# Side-chain swaps in a minibinder for a phosphoribosyltransferase domain

The target is a phosphoribosyltransferase domain-containing protein from a Planctomycetota bacterium.

Target sequence: MENYDCRTLLDSASIEEGICALAGRLQPNLEGDEVTVVPILGGAMFFAADLVRHMPAGLVMDFLRIQTYGDSTSPQKSASADWLPNEKNIRGKHVLLLDDILDTGRTLHEARRLLLDDMGATKVTIAVFVDKPIRRQTDVVADDSVLLLHDDLFLVGYGLDLAGRYRNLTELVALKPHEVEDGVISEAVAE

Starting binder sequence: MKDYNEEELTKKQRKLLKQLEKLFERYEKLVEKAEEEGNEAEINILNLQYRHMMISYNLLKNKDISKEKVEERKEIIDKVEEVFKEVEQ

Predicted structure:
């Protein structure tokens, strides 16, 4: 990250505190239901692993993987699943659907549809590590998050990556690339 | 160029977008006050409204939004207004 101006948004202690608080806030909505936790594979594994350790023992977990594609080459929906959870864990259940960041909402829109419409979940609660509604392109709403981000910042760490790198940082870091040419931000990534 | 062209939007879309702009100003004041008071429950309530407001704003800027979706956004914005009034009392 030497090519970037970096700012820590959440250090590891703040992340742990935020996750503990989030688990507490989710508990009333989940209490009394048969809950299955379904993280979307990729960066959410860090968030999910830490969150579920604040939840009741014997919790059912499964997972989902959704691939998104650009529209430049073929007609397709905004997202499609590469890996489905086991139907027995979803049918008739209250699914706690987890993701690392919610920005455009294309992934979670399709995930929610799959779980409710195709797999028979009775209810889906969406919790994310970072919610970034300024980027939203769907009507998907996170029920809660550790961080609600009002600004359009590029983030790495705690599961979030830059070209596959930095997922294992223990902090959440905002990046701003060093300016290299007029009108060009070579290291900035448009989400 | 802006994210949207006001001339391409219906009168109802423009009215709702202006209403949202005022609600964002109210949100900022309300959340600042709740933060100063350490009122975490109120912060969480206000932040849920913010999510609805920003989503509505982004959808309503789209000239191709369906009439049905515009009505859905109006109902959501009306509910945000109700929540803010309750918090302000």

All structures and effects here come from comparing computed models, and none is measured.

## Ile55 to Leu

The Ile55 to Leu variant is predicted to bind much more weakly than the template, our best design so far. In binder helix 2, Ile55 lies against target loop residues Arg136, Asp139 and Val141. With leucine, the binder cannot be placed reliably. The two are isomers, so shape probably matters: isoleucine branches at the beta carbon, leucine farther out.

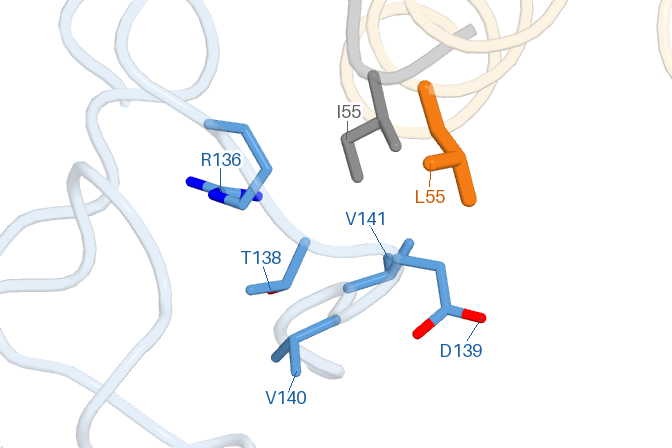
Ile55 to Leu near target Arg136, Asp139 and Val141, with the old side chain gray, the new one orange and target residues blue. In every panel, a dashed line is a polar contact in that particular model; the text counts only contacts that most of the models share.

## Arg51 to Ser

Swapping Arg51 to Ser severely impairs predicted binding. From helix 2, arginine forms a salt bridge with target Asp131, hydrogen-bonds to Ser145 and leans on Leu148. Serine manages only a hydrogen bond to Asp131, and binder Leu59 also loses touch with target Asp139. A short, neutral side chain apparently cannot replace arginine's reach and charge.

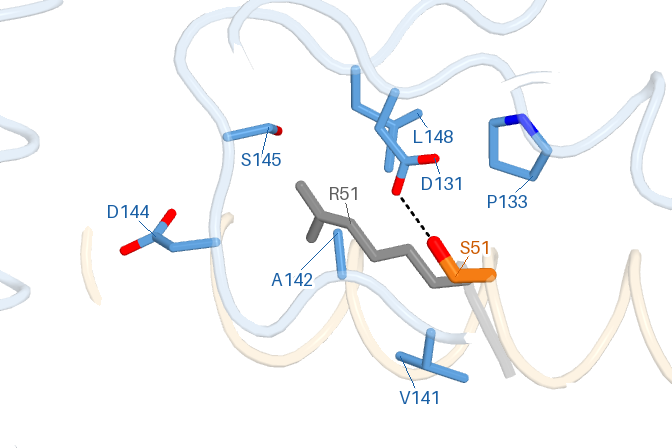
Arg51 to Ser beside target Asp131, Ser145 and Leu148.

## Tyr50 to Leu

With Tyr50 to Leu, the template is expected to remain by far the better binder. The helix 2 tyrosine rests against target Leu148 and His150, whereas the variant has no dependable placement. Leucine is hydrophobic but lacks both ring and hydroxyl, and either could matter.

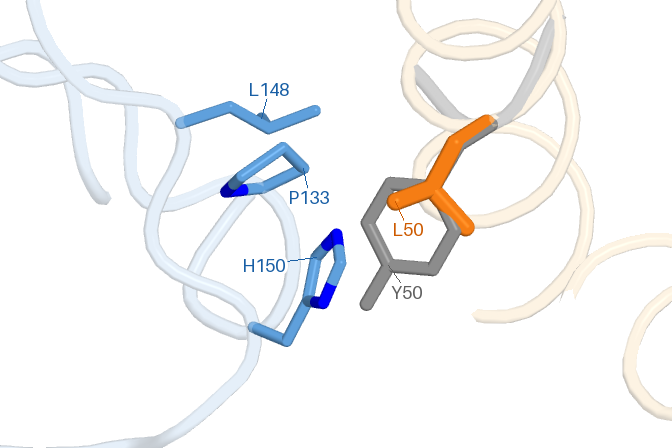
Tyr50 to Leu, overlaid on the template's pose, near target Leu148 and His150.

## Asn47 to Pro and Arg73 to Glu

Predicted affinity drops sharply for Asn47 to Pro with Arg73 to Glu. Asn47, in helix 2, touches target Leu148, while Arg73, in helix 3, grazes target Asp139. The variant's position is uncertain. Proline could distort the helix and glutamate could repel Asp139, but we cannot separate these effects.

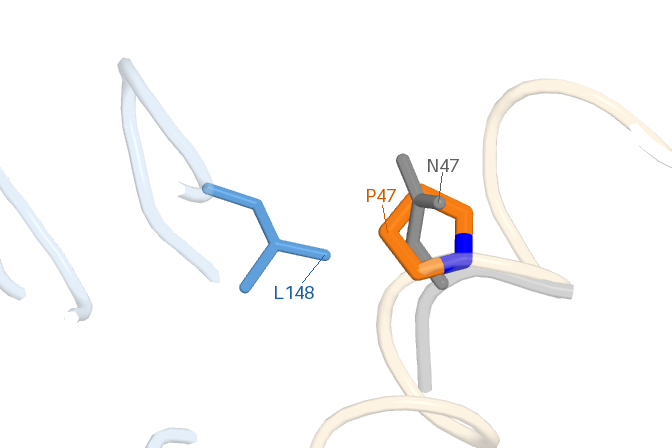
Asn47 to Pro, overlaid on the template's pose, beside target Leu148.

## Arg51 to Trp and Met54 to Ala

The variant combining Arg51 to Trp and Met54 to Ala binds far more weakly in the model, and no trustworthy arrangement emerges. Tryptophan cannot form a salt bridge with target Asp131. Alanine removes most of the helix 2 side chain that covers target Pro133 and Ile134. Either change could be responsible.

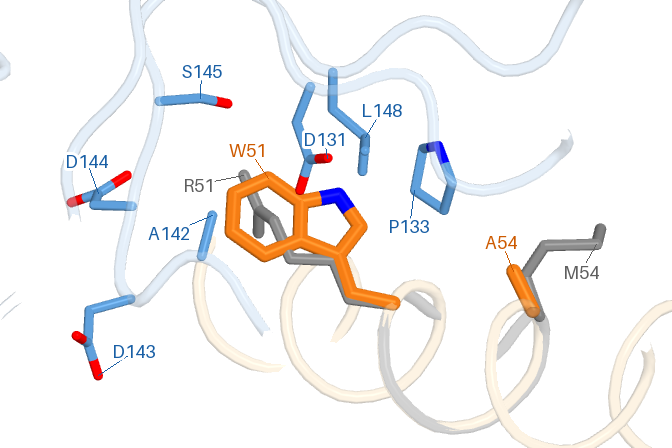
Arg51 to Trp and Met54 to Ala, overlaid on the template's pose, near target Asp131, Pro133 and Ser145.

## Tyr50 to Phe

Introducing Tyr50 to Phe greatly impairs computed binding. The ring still meets target Leu148 and His150, and now also Pro133, so the contacts do not explain the loss. Since leucine and phenylalanine both lack tyrosine's hydroxyl, we can infer that this group matters.

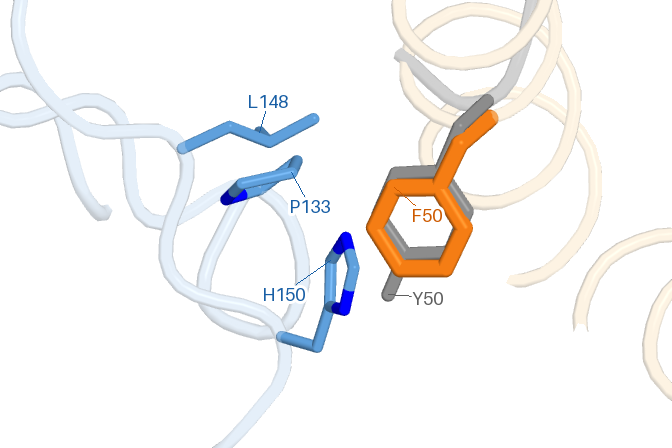
Tyr50 to Phe among target Pro133, Leu148 and His150.

## Tyr27 to His and Tyr50 to Phe

Against Tyr27 to His with Tyr50 to Phe, the template keeps a wide predicted lead. Tyr27, in helix 1, lies against target His150 and hydrogen-bonds to it, but the shorter histidine makes no lasting contact. Phe50 sits as in the previous variant, and binder Arg51 gains contact with target Asp144. Phe50 alone is already costly, so histidine's share is unclear.

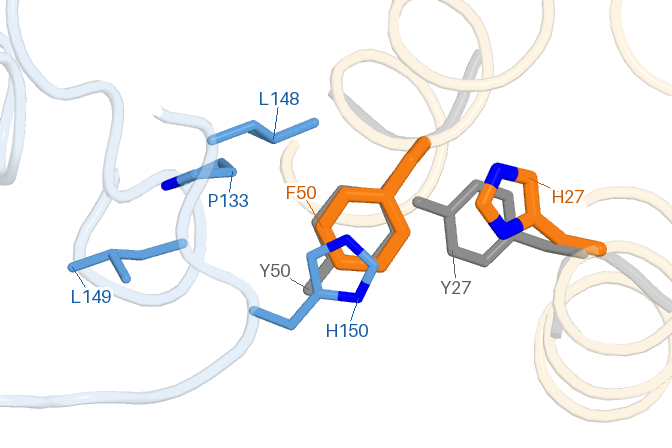
Tyr27 to His and Tyr50 to Phe near target Pro133, Leu148 and His150.

## Asn58 to Asp

Expected affinity is badly compromised by Asn58 to Asp. This helix 2 asparagine hydrogen-bonds to the backbone of target Pro133, Ile134 and Arg136. With aspartate, the binding geometry is unresolved. An amide can donate hydrogen bonds to backbone carbonyls and a charged carboxylate cannot, which likely explains the loss.

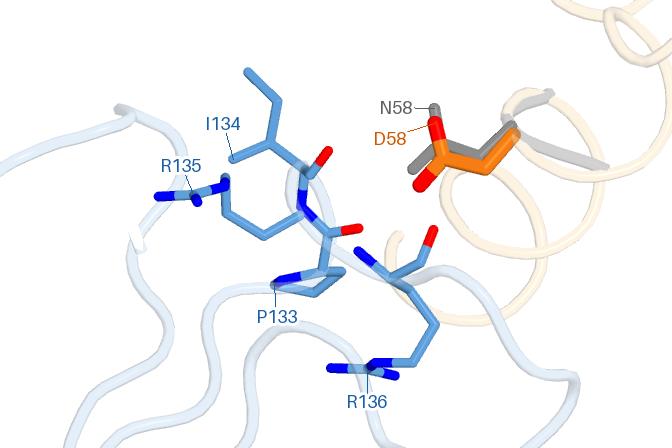
Asn58 to Asp, overlaid on the template's pose, beside target Pro133, Ile134 and Arg136.

## Arg51 to Tyr

The Arg51 to Tyr variant is predicted to bind much more weakly, and the model cannot settle where it sits. Tyrosine is long and can hydrogen-bond, but offers no positive charge to target Asp131. Together with serine, it suggests that the salt bridge is central.

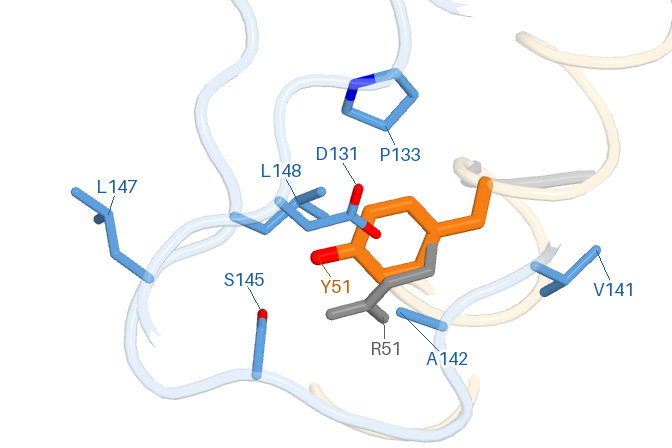
Arg51 to Tyr, overlaid on the template's pose, near target Asp131, Ser145 and Leu148.

## Met54 to Val

In this binder, Met54 to Val strongly impairs modelled binding. Methionine spans target Pro133 and Ile134, whereas valine reaches only Pro133. This hydrophobic patch on a target helix seems to need a longer side chain.

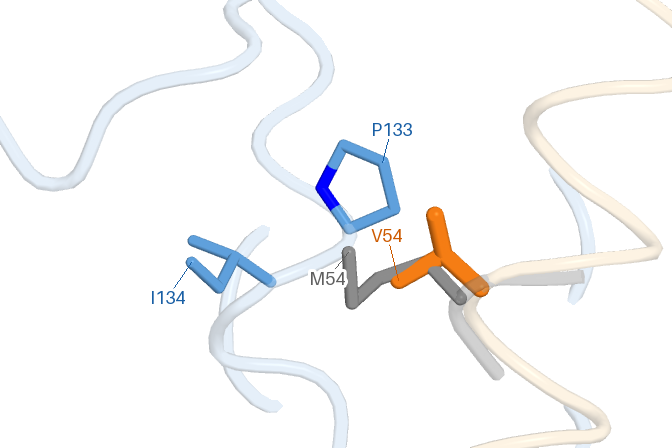
Met54 to Val beside target Pro133 and Ile134.

## Tyr27 to Leu

If we swap Tyr27 to Leu, the template stays far ahead in predicted binding. Leucine gives up both the hydrogen bond and the close contact with target His150. Histidine also loses these, so tyrosine's length and terminal hydroxyl probably suit the gap.

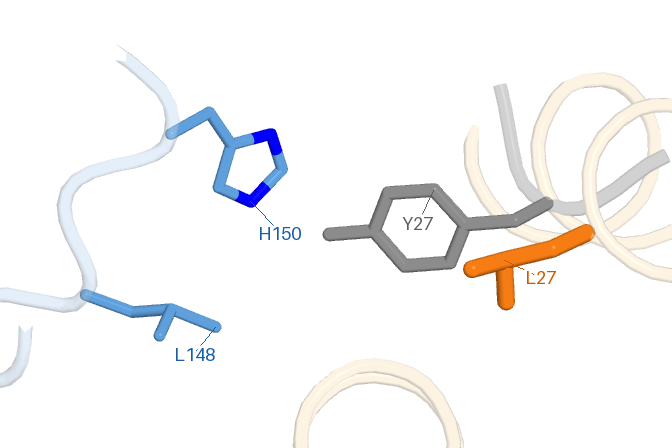
Tyr27 to Leu near target Leu148 and His150.

## Arg51 to Asn and Met54 to Leu

Computed affinity falls steeply for Arg51 to Asn with Met54 to Leu, and the binder's placement becomes unreliable. Asparagine removes the charge facing target Asp131, while leucine shortens the reach toward target Pro133 and Ile134. Losing arginine could suffice, so we learn little about leucine.

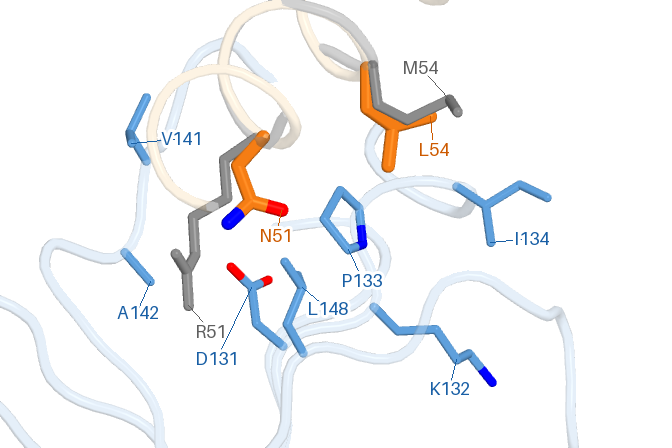
Arg51 to Asn and Met54 to Leu, overlaid on the template's pose, near target Asp131, Pro133 and Ile134.

## Val31 to Arg

The Val31 to Arg variant is predicted to bind more strongly and becomes the template. Val31, in helix 1, has no consistent partner on the target, but the longer arginine just brushes His150. Binder Arg51 also gains contact with target Asp144 and leaves Leu148. Extra reach at the interface edge may help, though such a light touch is not a full explanation.

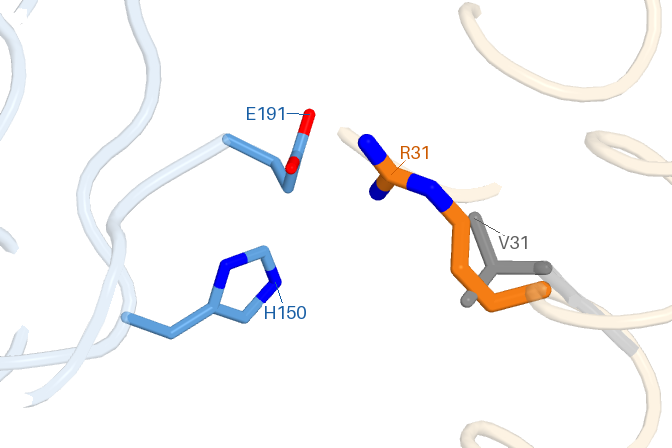
Val31 to Arg with target His150 and Glu191.

## Arg51 to Trp and Ile55 to Val

Added to the new template, Arg51 to Trp with Ile55 to Val severely impairs predicted binding. In this template, Arg51 bonds to target Asp131 and Ser145 and lies along Val141, Ala142 and Asp144, while Ile55 meets target Arg136 and Val141. The variant cannot be positioned with certainty. Earlier results make the lost arginine the likelier cause, but valine's effect is not isolated.

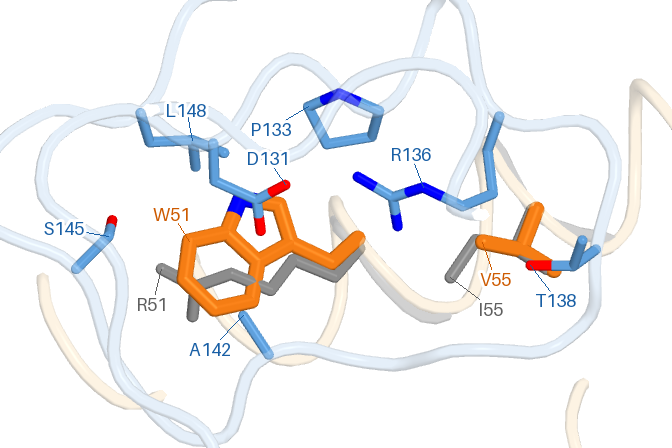
Arg51 to Trp and Ile55 to Val, overlaid on the template's pose, near target Asp131, Arg136 and Ser145.

## Gln19 to Arg and Ile55 to Val

With Gln19 to Arg and Ile55 to Val, the variant outperforms the template in computed binding and replaces it, keeping Arg31. Position 19, in helix 1, makes no sustained target contact before or after. Val55 keeps target Arg136 and Val141 and regains Asp139, which Ile55 touched in the starting design.

Valine shares isoleucine's beta branch, consistent with the shape argument for leucine. Its success here also points to Trp51 as the previous variant's problem. Still, we cannot divide the gain between Val55 and Arg19.

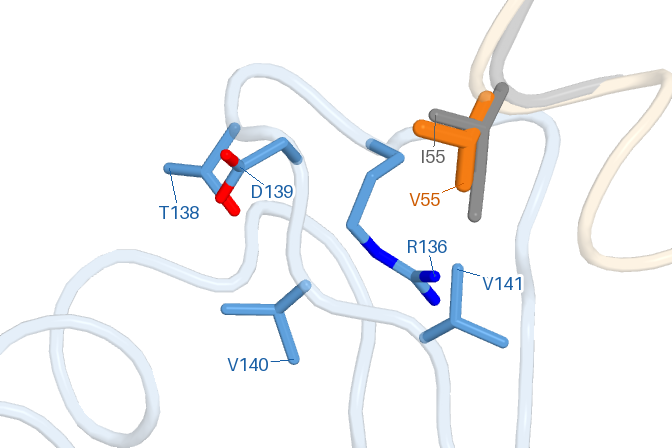
Ile55 to Val near target Arg136, Asp139 and Val141.

## Leu48 to Lys and Met54 to Glu

Predicted affinity is reduced by Leu48 to Lys with Met54 to Glu, so the template stands. Leu48, in helix 2, skims target Val141, Ala142 and Asp143, while lysine skims only Asp143. Glu54 still reaches target Pro133 and Ile134, and binder Arg51 regains target Leu148. Glutamate may have the length for this hydrophobic patch but an unsuitable charge, although lysine could also contribute.

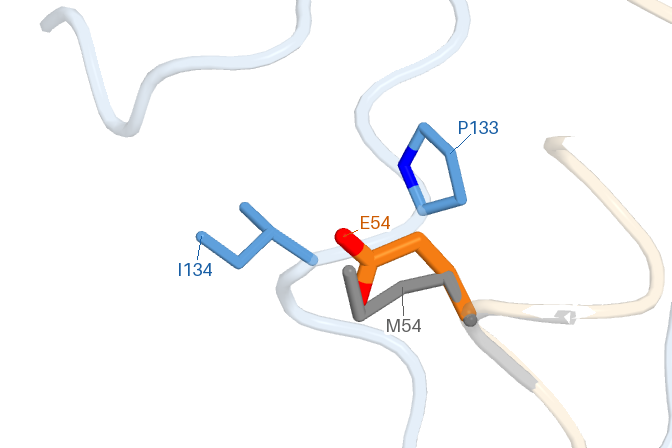
Met54 to Glu beside target Pro133 and Ile134.

## The resulting design

The best design carries Gln19 to Arg, Val31 to Arg and Ile55 to Val. It has a confidently modelled interface and is predicted to bind better than the starting binder.

Final binder sequence: MKDYNEEELTKKQRKLLKRLEKLFERYEKLREKAEEEGNEAEINILNLQYRHMMVSYNLLKNKDISKEKVEERKEIIDKVEEVFKEVEQ

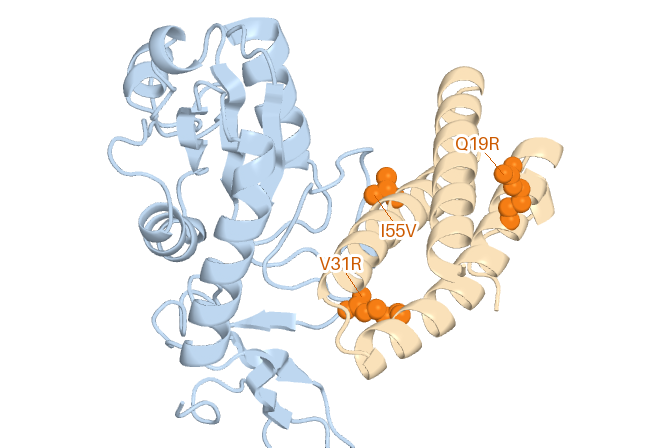
The whole final complex, with the target pale blue, the binder pale orange and the changed side chains as orange spheres.

## What this target wants from a binder

The predictions favor an interface built on binder helix 2. Position 51 needs arginine's reach and charge for target Asp131 and Ser145. Asn58 offers an amide to the target backbone at Pro133, Ile134 and Arg136. Position 54 favors long, nonpolar methionine over target Pro133 and Ile134, and position 55 a beta-branched side chain against target Arg136, Asp139 and Val141.

Around target His150, the models favor tyrosine at binder positions 27 and 50, with arginine at 31. Binder Lys69 forms a salt bridge with target Asp139, though no swap tests it.

The predictions argue against neutral residues at 51, aspartate at 58, leucine at 27 or 55, valine at 54 and removing the hydroxyl at 50. Pro47, Glu73, Lys48 and Glu54 are suspect, but appear only in paired swaps. Even a conservative swap can carry a large predicted cost at this interface.